Nanobody swaps at the surface of a Pseudoalteromonas DUF1330 protein

A phenylalanine on a β-strand, near a helix and loops rich in charged residues, marked the binding site on the target, a DUF1330 domain-containing protein from Pseudoalteromonas. The binder was a nanobody. All structures were predicted, and all outcomes were computed from them rather than measured.

Target sequence: MYEMLVAMEIHNSERYAKYREAMKPILRQYGGGFSNDFHIAETLLTEGQCQANRLFTIYFPDQASMESFFSDAEYVEVKARYFEDSVSGFDILASYTR

Starting nanobody: QWQLVESGGGLVQAGGSLRLSCTASGFTDRIYEAGWYRQTAGNEREWVAWINKKGITAYADSVKGRFTISRDNAKNTVYLQMNSLKPEDTAVYYCAAFVRTRGGWRMHRYWGQGTPVTVSS

Here is the predicted structure of the unmutated complex.
């Protein structure tokens, strides 16, 4: 499994929820999913400019599947519609094989 | 001073063309991915076009075949070529981008101030 740990600052929770609802079926078509998903109560220390309020791990069978998912035409439309206007920033804290 | 600066808006007759530009000013900052949005009075902002770091593009159905998004990474600039313009395309057009800081792993979202486009019938 190829997995990424992502910290994210969401400024529109309702629109972001629509993003998750729309993207999950597409993500499953590429064999991907979420293994962890947390709300961050408080950021105590960050070197970033992002005040993350969401932390999650997203996985794929391999890195090629990850790249194909993020370039999928249907996913790109979902991202542009819901993600771009709900997320202020994000940090990919780690990527790894497990 | 990190900012996105849009230009190229204006008044044009239906059937005409305009080219919008969006430049990220900031010597060290690079556009990771970007999009164009538009808004009419009293309505929510509508997505128009998107481009990723590899140049893969997507468009809203209402503009497919008429609008083309492109980028020039050397100039840190994103373009929207708008052809066959219709009165329905009248809006304030906004550029939005995730910009990668030096070091490459942190992404921050920026919005431009908007550029008005009016398409007369």
């Amino acid at each position: 499994m190829y997995e990424m740990l992502v910290a994210m600052e969401i400024h529109n929770s309702e629109r972001y929820a629509k993003y998750r609802e729309a993207m999950k079926p597409i993500l499953r078509q590429y064999g991907g999913g979420f293994s962890n998903d947390f709300h961050i109560a408080e950021t105590l220390l960050t070197e970033g400019q992002c005040q993350a309020n969401r932390l999650f791990t997203i996985y794929f069978p391999d890195q090629a599947s990850m790249e194909s998912f993020f370039s999928d035409a249907e996913y790109v439309e979902v991202k542009a519609r819901y993600f771009e206007d709900s997320v202020s920033g994000f940090d990919i804290l780690a990527s790894y094989t497990r | 001073q990190w900012q996105l600066v849009e230009s190229g808006g204006g008044l044009v007759q239906a059937g005409g063309s305009l080219r919008l530009s969006c430049t990220a000013s900031g010597f060290t900052d690079r556009i990771y991915e970007a999009g164009w949005y538009r808004q009419t009075a009293g309505n929510e902002r509508e997505w128009v076009a998107w481009i990723n770091k590899k140049g893969i593009t997507a468009y809203a159905d209402s503009v497919k075949g008429r609008f083309t998004i492109s980028r020039d990474n050397a100039k840190n600039t994103v373009y929207l070529q708008m052809n066959s313009l219709k009165p329905e395309d009248t809006a304030v057009y906004y550029c939005a981008a995730f910009v990668r800081t030096r070091g490459g792993w942190r992404m921050h979202r920026y919005w431009g101030q908007g550029t008005p486009v009016t398409v007369s019938s």

Residues are numbered sequentially along each chain, not by an antibody scheme. In the starting model, the nanobody's CDR3 loop made backbone hydrogen bonds with target S88 and F90, while CDR1, CDR2 and part of the framework met the target helix carrying V76 and K79. Each step began from the best design so far.

1. With F98→W and H108→Y in CDR3, the design outperformed the starting nanobody in silico. W98 kept the phenylalanine's contacts with target F83, E84 and F90, reached G89 and hydrogen-bonded to E84. Y108 still lay against target Q49 but also bonded to its backbone. Both larger rings combined packing with a new hydrogen bond, so either could have helped. Both swaps were kept.

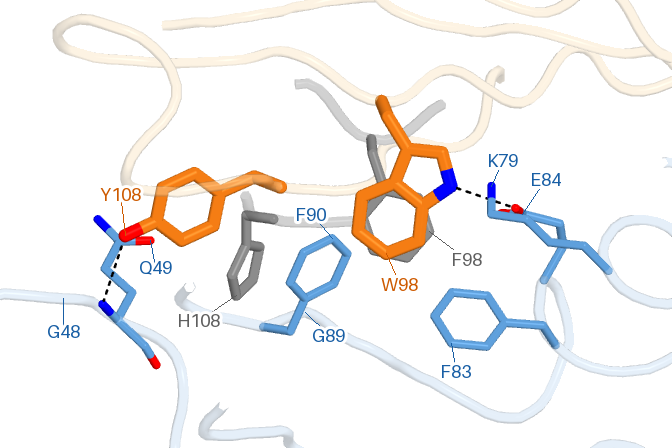
F98→W and H108→Y near target Q49, F83, E84 and F90, with old side chains gray, new ones orange and target residues blue. Throughout, dashed lines are the polar contacts of just the one model drawn; the discussion ignores those that don't recur across predictions.

2. W50→S in CDR2 and R109→Y in CDR3 were predicted to diminish binding. The tryptophan had rested on target V76, which serine hardly reached. Tyrosine could hydrogen-bond to target E84 but could not replace arginine's salt bridge to it. Lost packing, lost charge pairing or both may have been responsible, and the pair was dropped.

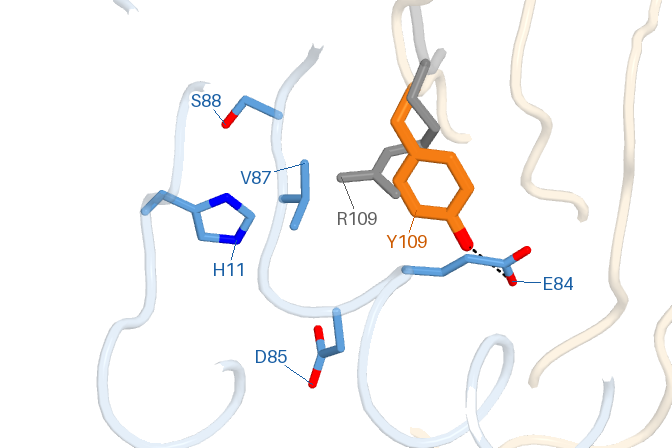
R109→Y beside target E84, V87 and S88.

3. The design carrying W50→E and W105→F was inferior by the score and was set aside. In CDR2, E50 gave up the contact with target V76 and put a negative charge near target E84, probably causing repulsion. In CDR3, F105 leaned on target I92, but the backbone hydrogen bond to that residue disappeared.

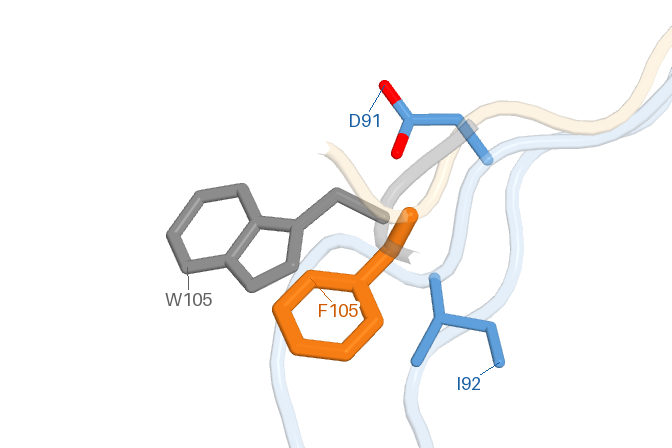
W105→F with target D91 and I92.

4. After E33→L in CDR1 and R102→L in CDR3, the modelled interface deteriorated sharply, and neither swap was kept. E33 had formed a salt bridge with target K79, whereas R102 had no consistent partner. Removing the acid was therefore the likelier cause, but the new complex was too uncertain for its contacts to be read.

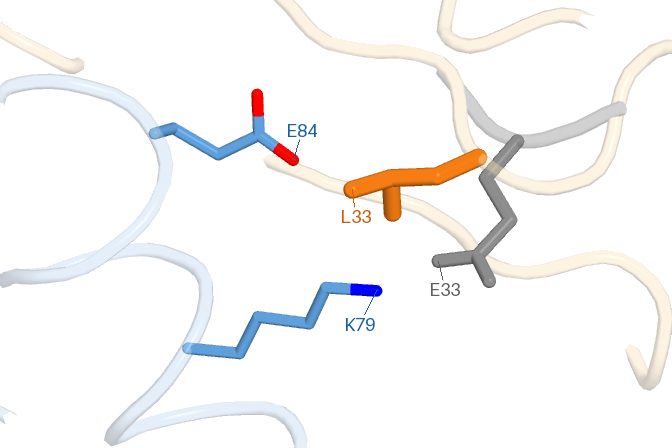
E33→L near target K79 and E84.

5. The CDR2 swaps K54→I and I56→Y underperformed in silico and were discarded. K54 had only brushed target E67, and isoleucine found no lasting contact. Position 56 grazed target S71 with either side chain. Such marginal contacts did not explain the decline.

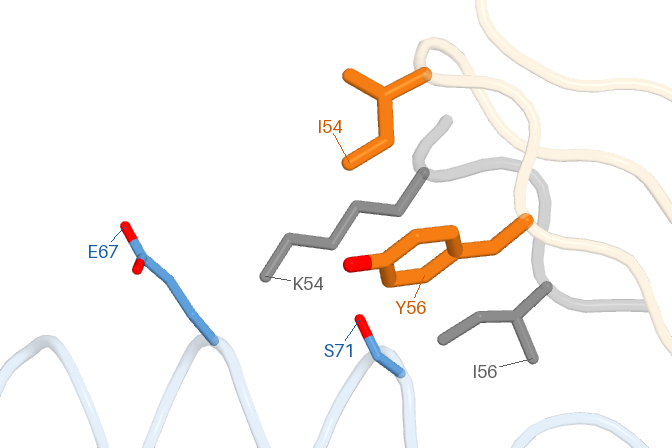
K54→I and I56→Y with target E67 and S71.

6. W105→R and M107→G, both in CDR3, were expected to enhance affinity. The two positions retained their backbone hydrogen bonds, to target I92 and F90 respectively. Glycine gave up methionine's packing against F90, but binder R100 now lay on that ring, and binder W111 gained contact with target D85. Removing the methionine may have made room for R100, although the swaps were not tested separately. Both were carried forward.

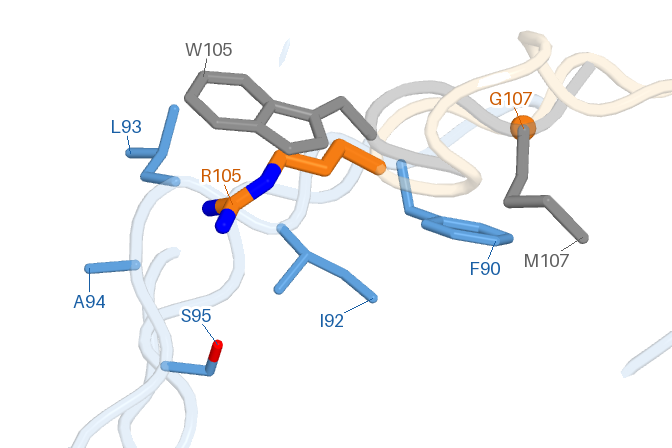
W105→R and M107→G alongside target F90, I92 and L93.

7. R105→G with Y108→N was inferior by the score to the best design so far, which stayed unchanged. Even as glycine, position 105 held its backbone bond to target I92. N108, however, lost both the packing and the hydrogen bond at target Q49 and only skimmed S88 and G89. Shorter reach was a plausible cause, as was added flexibility from the glycine.

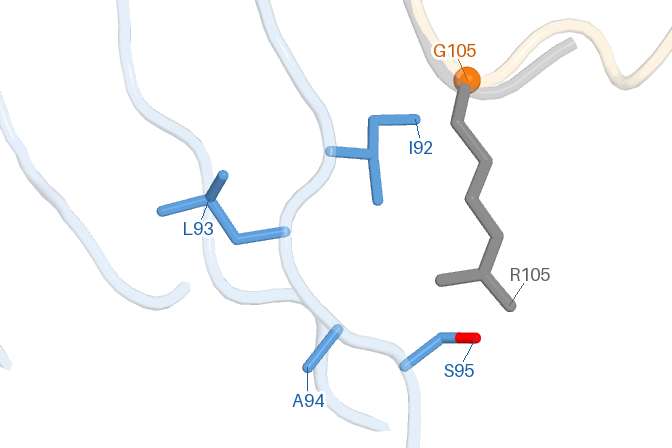
R105→G next to target I92 and L93.

8. The modelled interface deteriorated with R106→Y and Y108→S, so both were rejected. R106 in CDR3 had formed salt bridges with target E47 and D91. Tyrosine still touched both acids and bonded to the E47 backbone, but offered no positive charge. S108 fell short of target Q49, again suggesting that this position needed a long side chain.

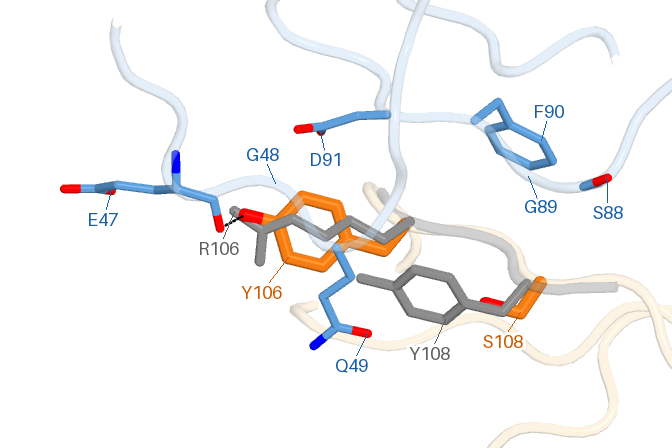
R106→Y and Y108→S among target E47, Q49, S88 and D91.

9. In CDR3, R100→I and R109→Y were expected to reduce affinity and were not retained. Isoleucine preserved the contact with target F90. Y109 kept the backbone pairing with target S88 but lost the salt bridge to E84 and the hydrogen bond to its backbone. The visible losses lay at position 109, though a cost at 100 could not be excluded.

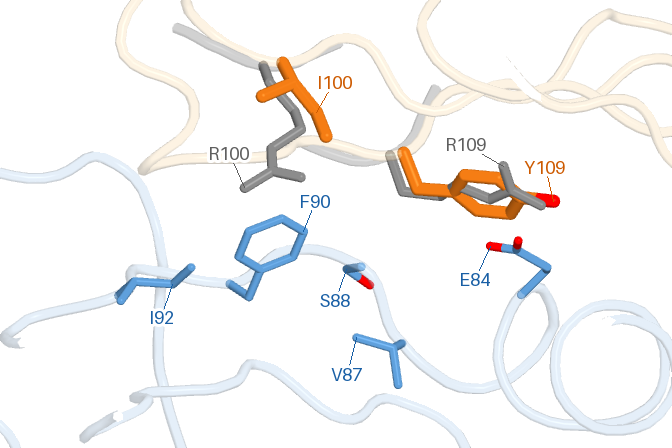
R100→I and R109→Y with target E84, S88 and F90.

10. W98→E and G107→V were predicted to diminish binding greatly. W98 had covered target F83, E84 and the stretch from V87 to F90, and glutamate exchanged all of this for a salt bridge with target K79. V107 settled against target F90 and I92, while binder R100 lost its hold on F90. New polar contacts, including some from CDR2, apparently could not make up for the lost packing. The pair was abandoned.

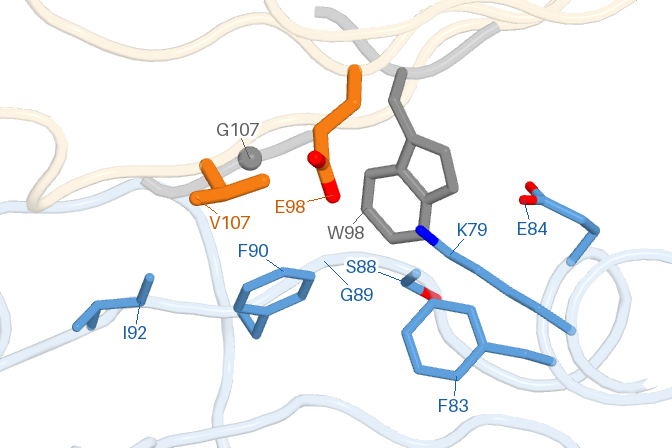
W98→E and G107→V near target K79, F83, F90 and I92.

11. Combining Y108→V with R109→Y gave a design that underperformed in silico and was dropped. Valine lost the contacts with target Q49, and the salt bridges from binder R109 to target E84 and binder R45 to target D85 both vanished. Each swap removed interactions, so the cost could not be assigned to just one.

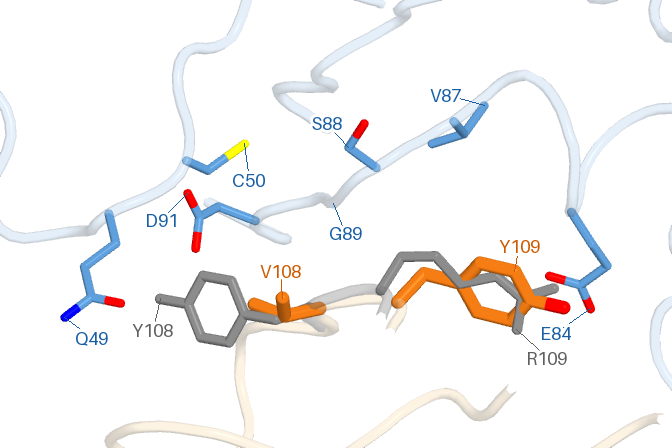
Y108→V and R109→Y beside target Q49, E84 and S88.

12. R100→K and R105→Y proved inferior by the score and went no further. Lysine kept the charge but scarcely met target F90, suggesting that arginine's flat guanidinium group suited the ring better. Y105 maintained the backbone bond to target I92, although it removed a positive charge near an acidic part of the target.

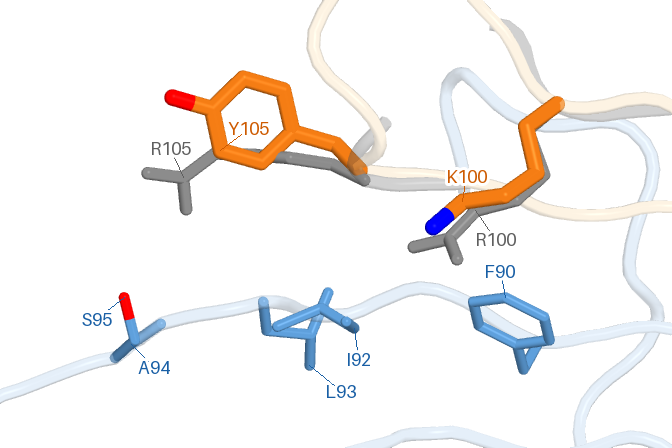
R100→K and R105→Y with target F90 and I92.

13. With E33→D in CDR1 and N52→T in CDR2, the modelled interface improved. The shorter aspartate kept the salt bridge to target K79 and no longer sat close to the like charge of target E84. T52 packed against target V76, where asparagine had lacked a stable contact, and binder I56 closed onto target S71 and V76. Reduced repulsion and new packing may have outweighed the losses, which included binder R109's salt bridge to E84. Both swaps were adopted.

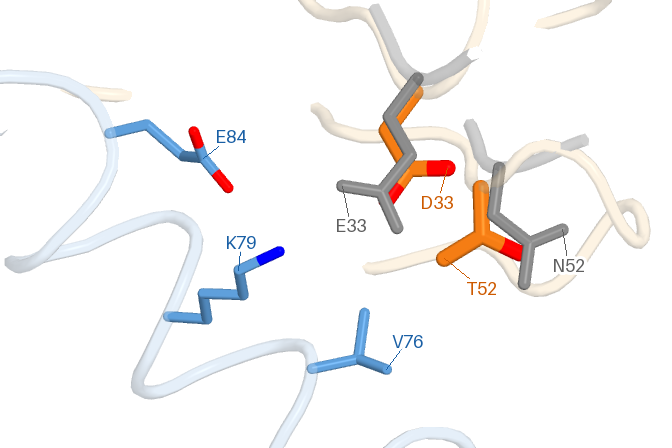
E33→D and N52→T near target V76, K79 and E84.

14. I56→L and G107→E underperformed by a wide margin in silico, and both were discarded. Leucine stayed on target V76 but shifted from S71 to A73. E107 kept its backbone bond and laid its side chain on target F90, while binder R100 again lost that contact. As with valine in step 10, a side chain at 107 may have crowded out R100, and an acid was probably a poor partner for the ring.

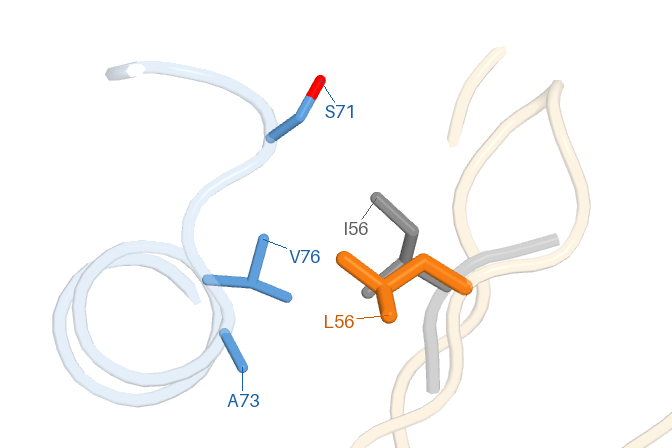
I56→L beside target S71, A73 and V76.

15. D33→W and R102→S were expected to reduce affinity substantially and were rejected. Each removed a salt bridge: that of D33 with target K79, and one that R102 had by now formed with target D91. The bulky W33 made only glancing contact with K79. This echoed step 4, but both steps changed positions 33 and 102 together, leaving their separate contributions unresolved.

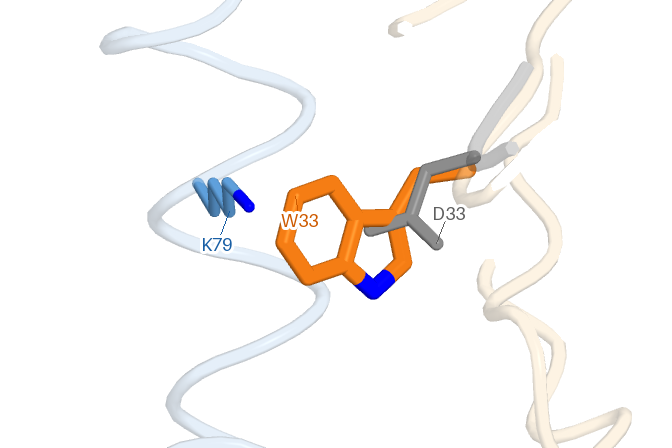
D33→W with target K79.

16. A58→V in CDR2 and R109→S in CDR3 were predicted to boost binding, and both were kept. Valine extended alanine's contact with target E77 to V76. Serine gave up hydrogen bonds to target H11, E84 and V87, but preserved the backbone pairing with S88 and packed against it. Binder R105 and R106 also gained packing against target D91 and E47, respectively. A closer overall fit may have compensated for the missing arginine.

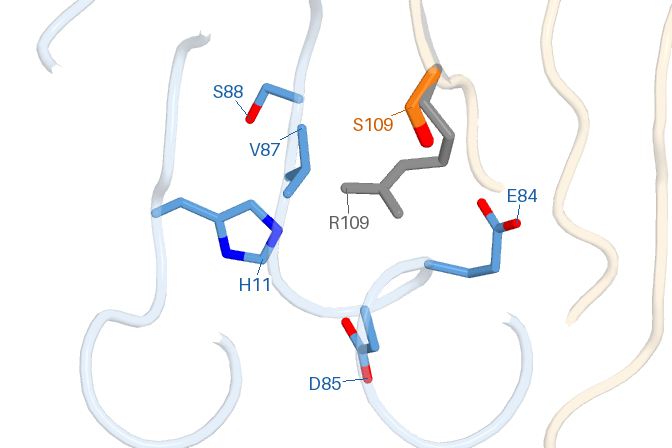
R109→S among target H11, E84, V87 and S88.

17. Following V58→M and W98→Y, the modelled interface deteriorated, and the best design so far stood. Methionine touched the same target residues as valine, although nearby binder T52 and I56 lost contacts with the helix. Y98 retained only target E84 and F90 from the tryptophan's broad footprint and lost the hydrogen bond to E84, suggesting that a single ring filled this site less well.

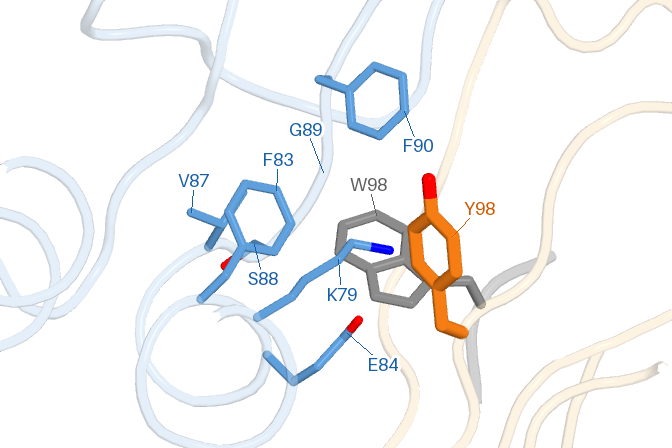
W98→Y near target F83, E84, G89 and F90.

The best design overall came from step 16 and was far superior to the start by the score, with a confidently predicted interface. It carried E33→D, N52→T, A58→V, F98→W, W105→R, M107→G, H108→Y and R109→S.

Final nanobody: QWQLVESGGGLVQAGGSLRLSCTASGFTDRIYDAGWYRQTAGNEREWVAWITKKGITVYADSVKGRFTISRDNAKNTVYLQMNSLKPEDTAVYYCAAWVRTRGGRRGYSYWGQGTPVTVSS

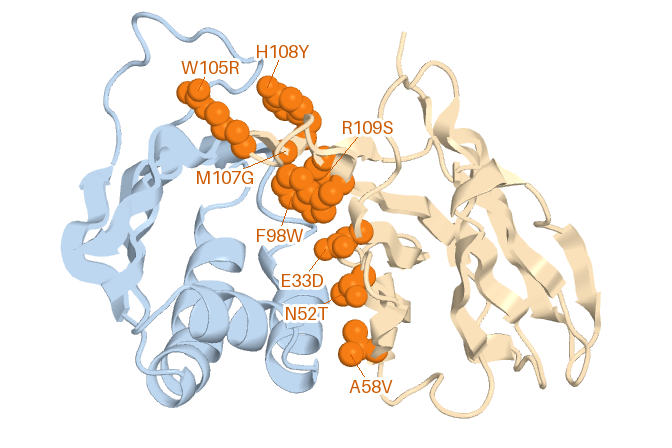
The whole final complex, with the target pale blue, the binder pale orange and side chains that differ from the start as orange spheres.

Against this target, the predictions favored a CDR3 whose backbone at 105, 107 and 109 paired with target I92, F90 and S88. Around that pairing, they favored tryptophan at 98 to span target F83, E84 and F90, tyrosine at 108 to reach target Q49, and glycine at 107, apparently leaving F90 open to binder R100. Arginines at 105 and 106 complemented the target's acidic E47 and D91 patch, while serine sufficed at 109. On the helix, the preferred designs placed compact, branched side chains at 52 and 58 against target V76. They also kept an acid at 33, although its salt bridge to target K79 was not among the final model's contacts.

Because the swaps came in pairs, the cautions are inferences. The predictions disfavored smaller residues at 98 or 108, valine or glutamate at 107, tyrosine at 109, serine or glutamate in place of W50, and neutral replacements for the binder charges that faced target K79, E47 and D91.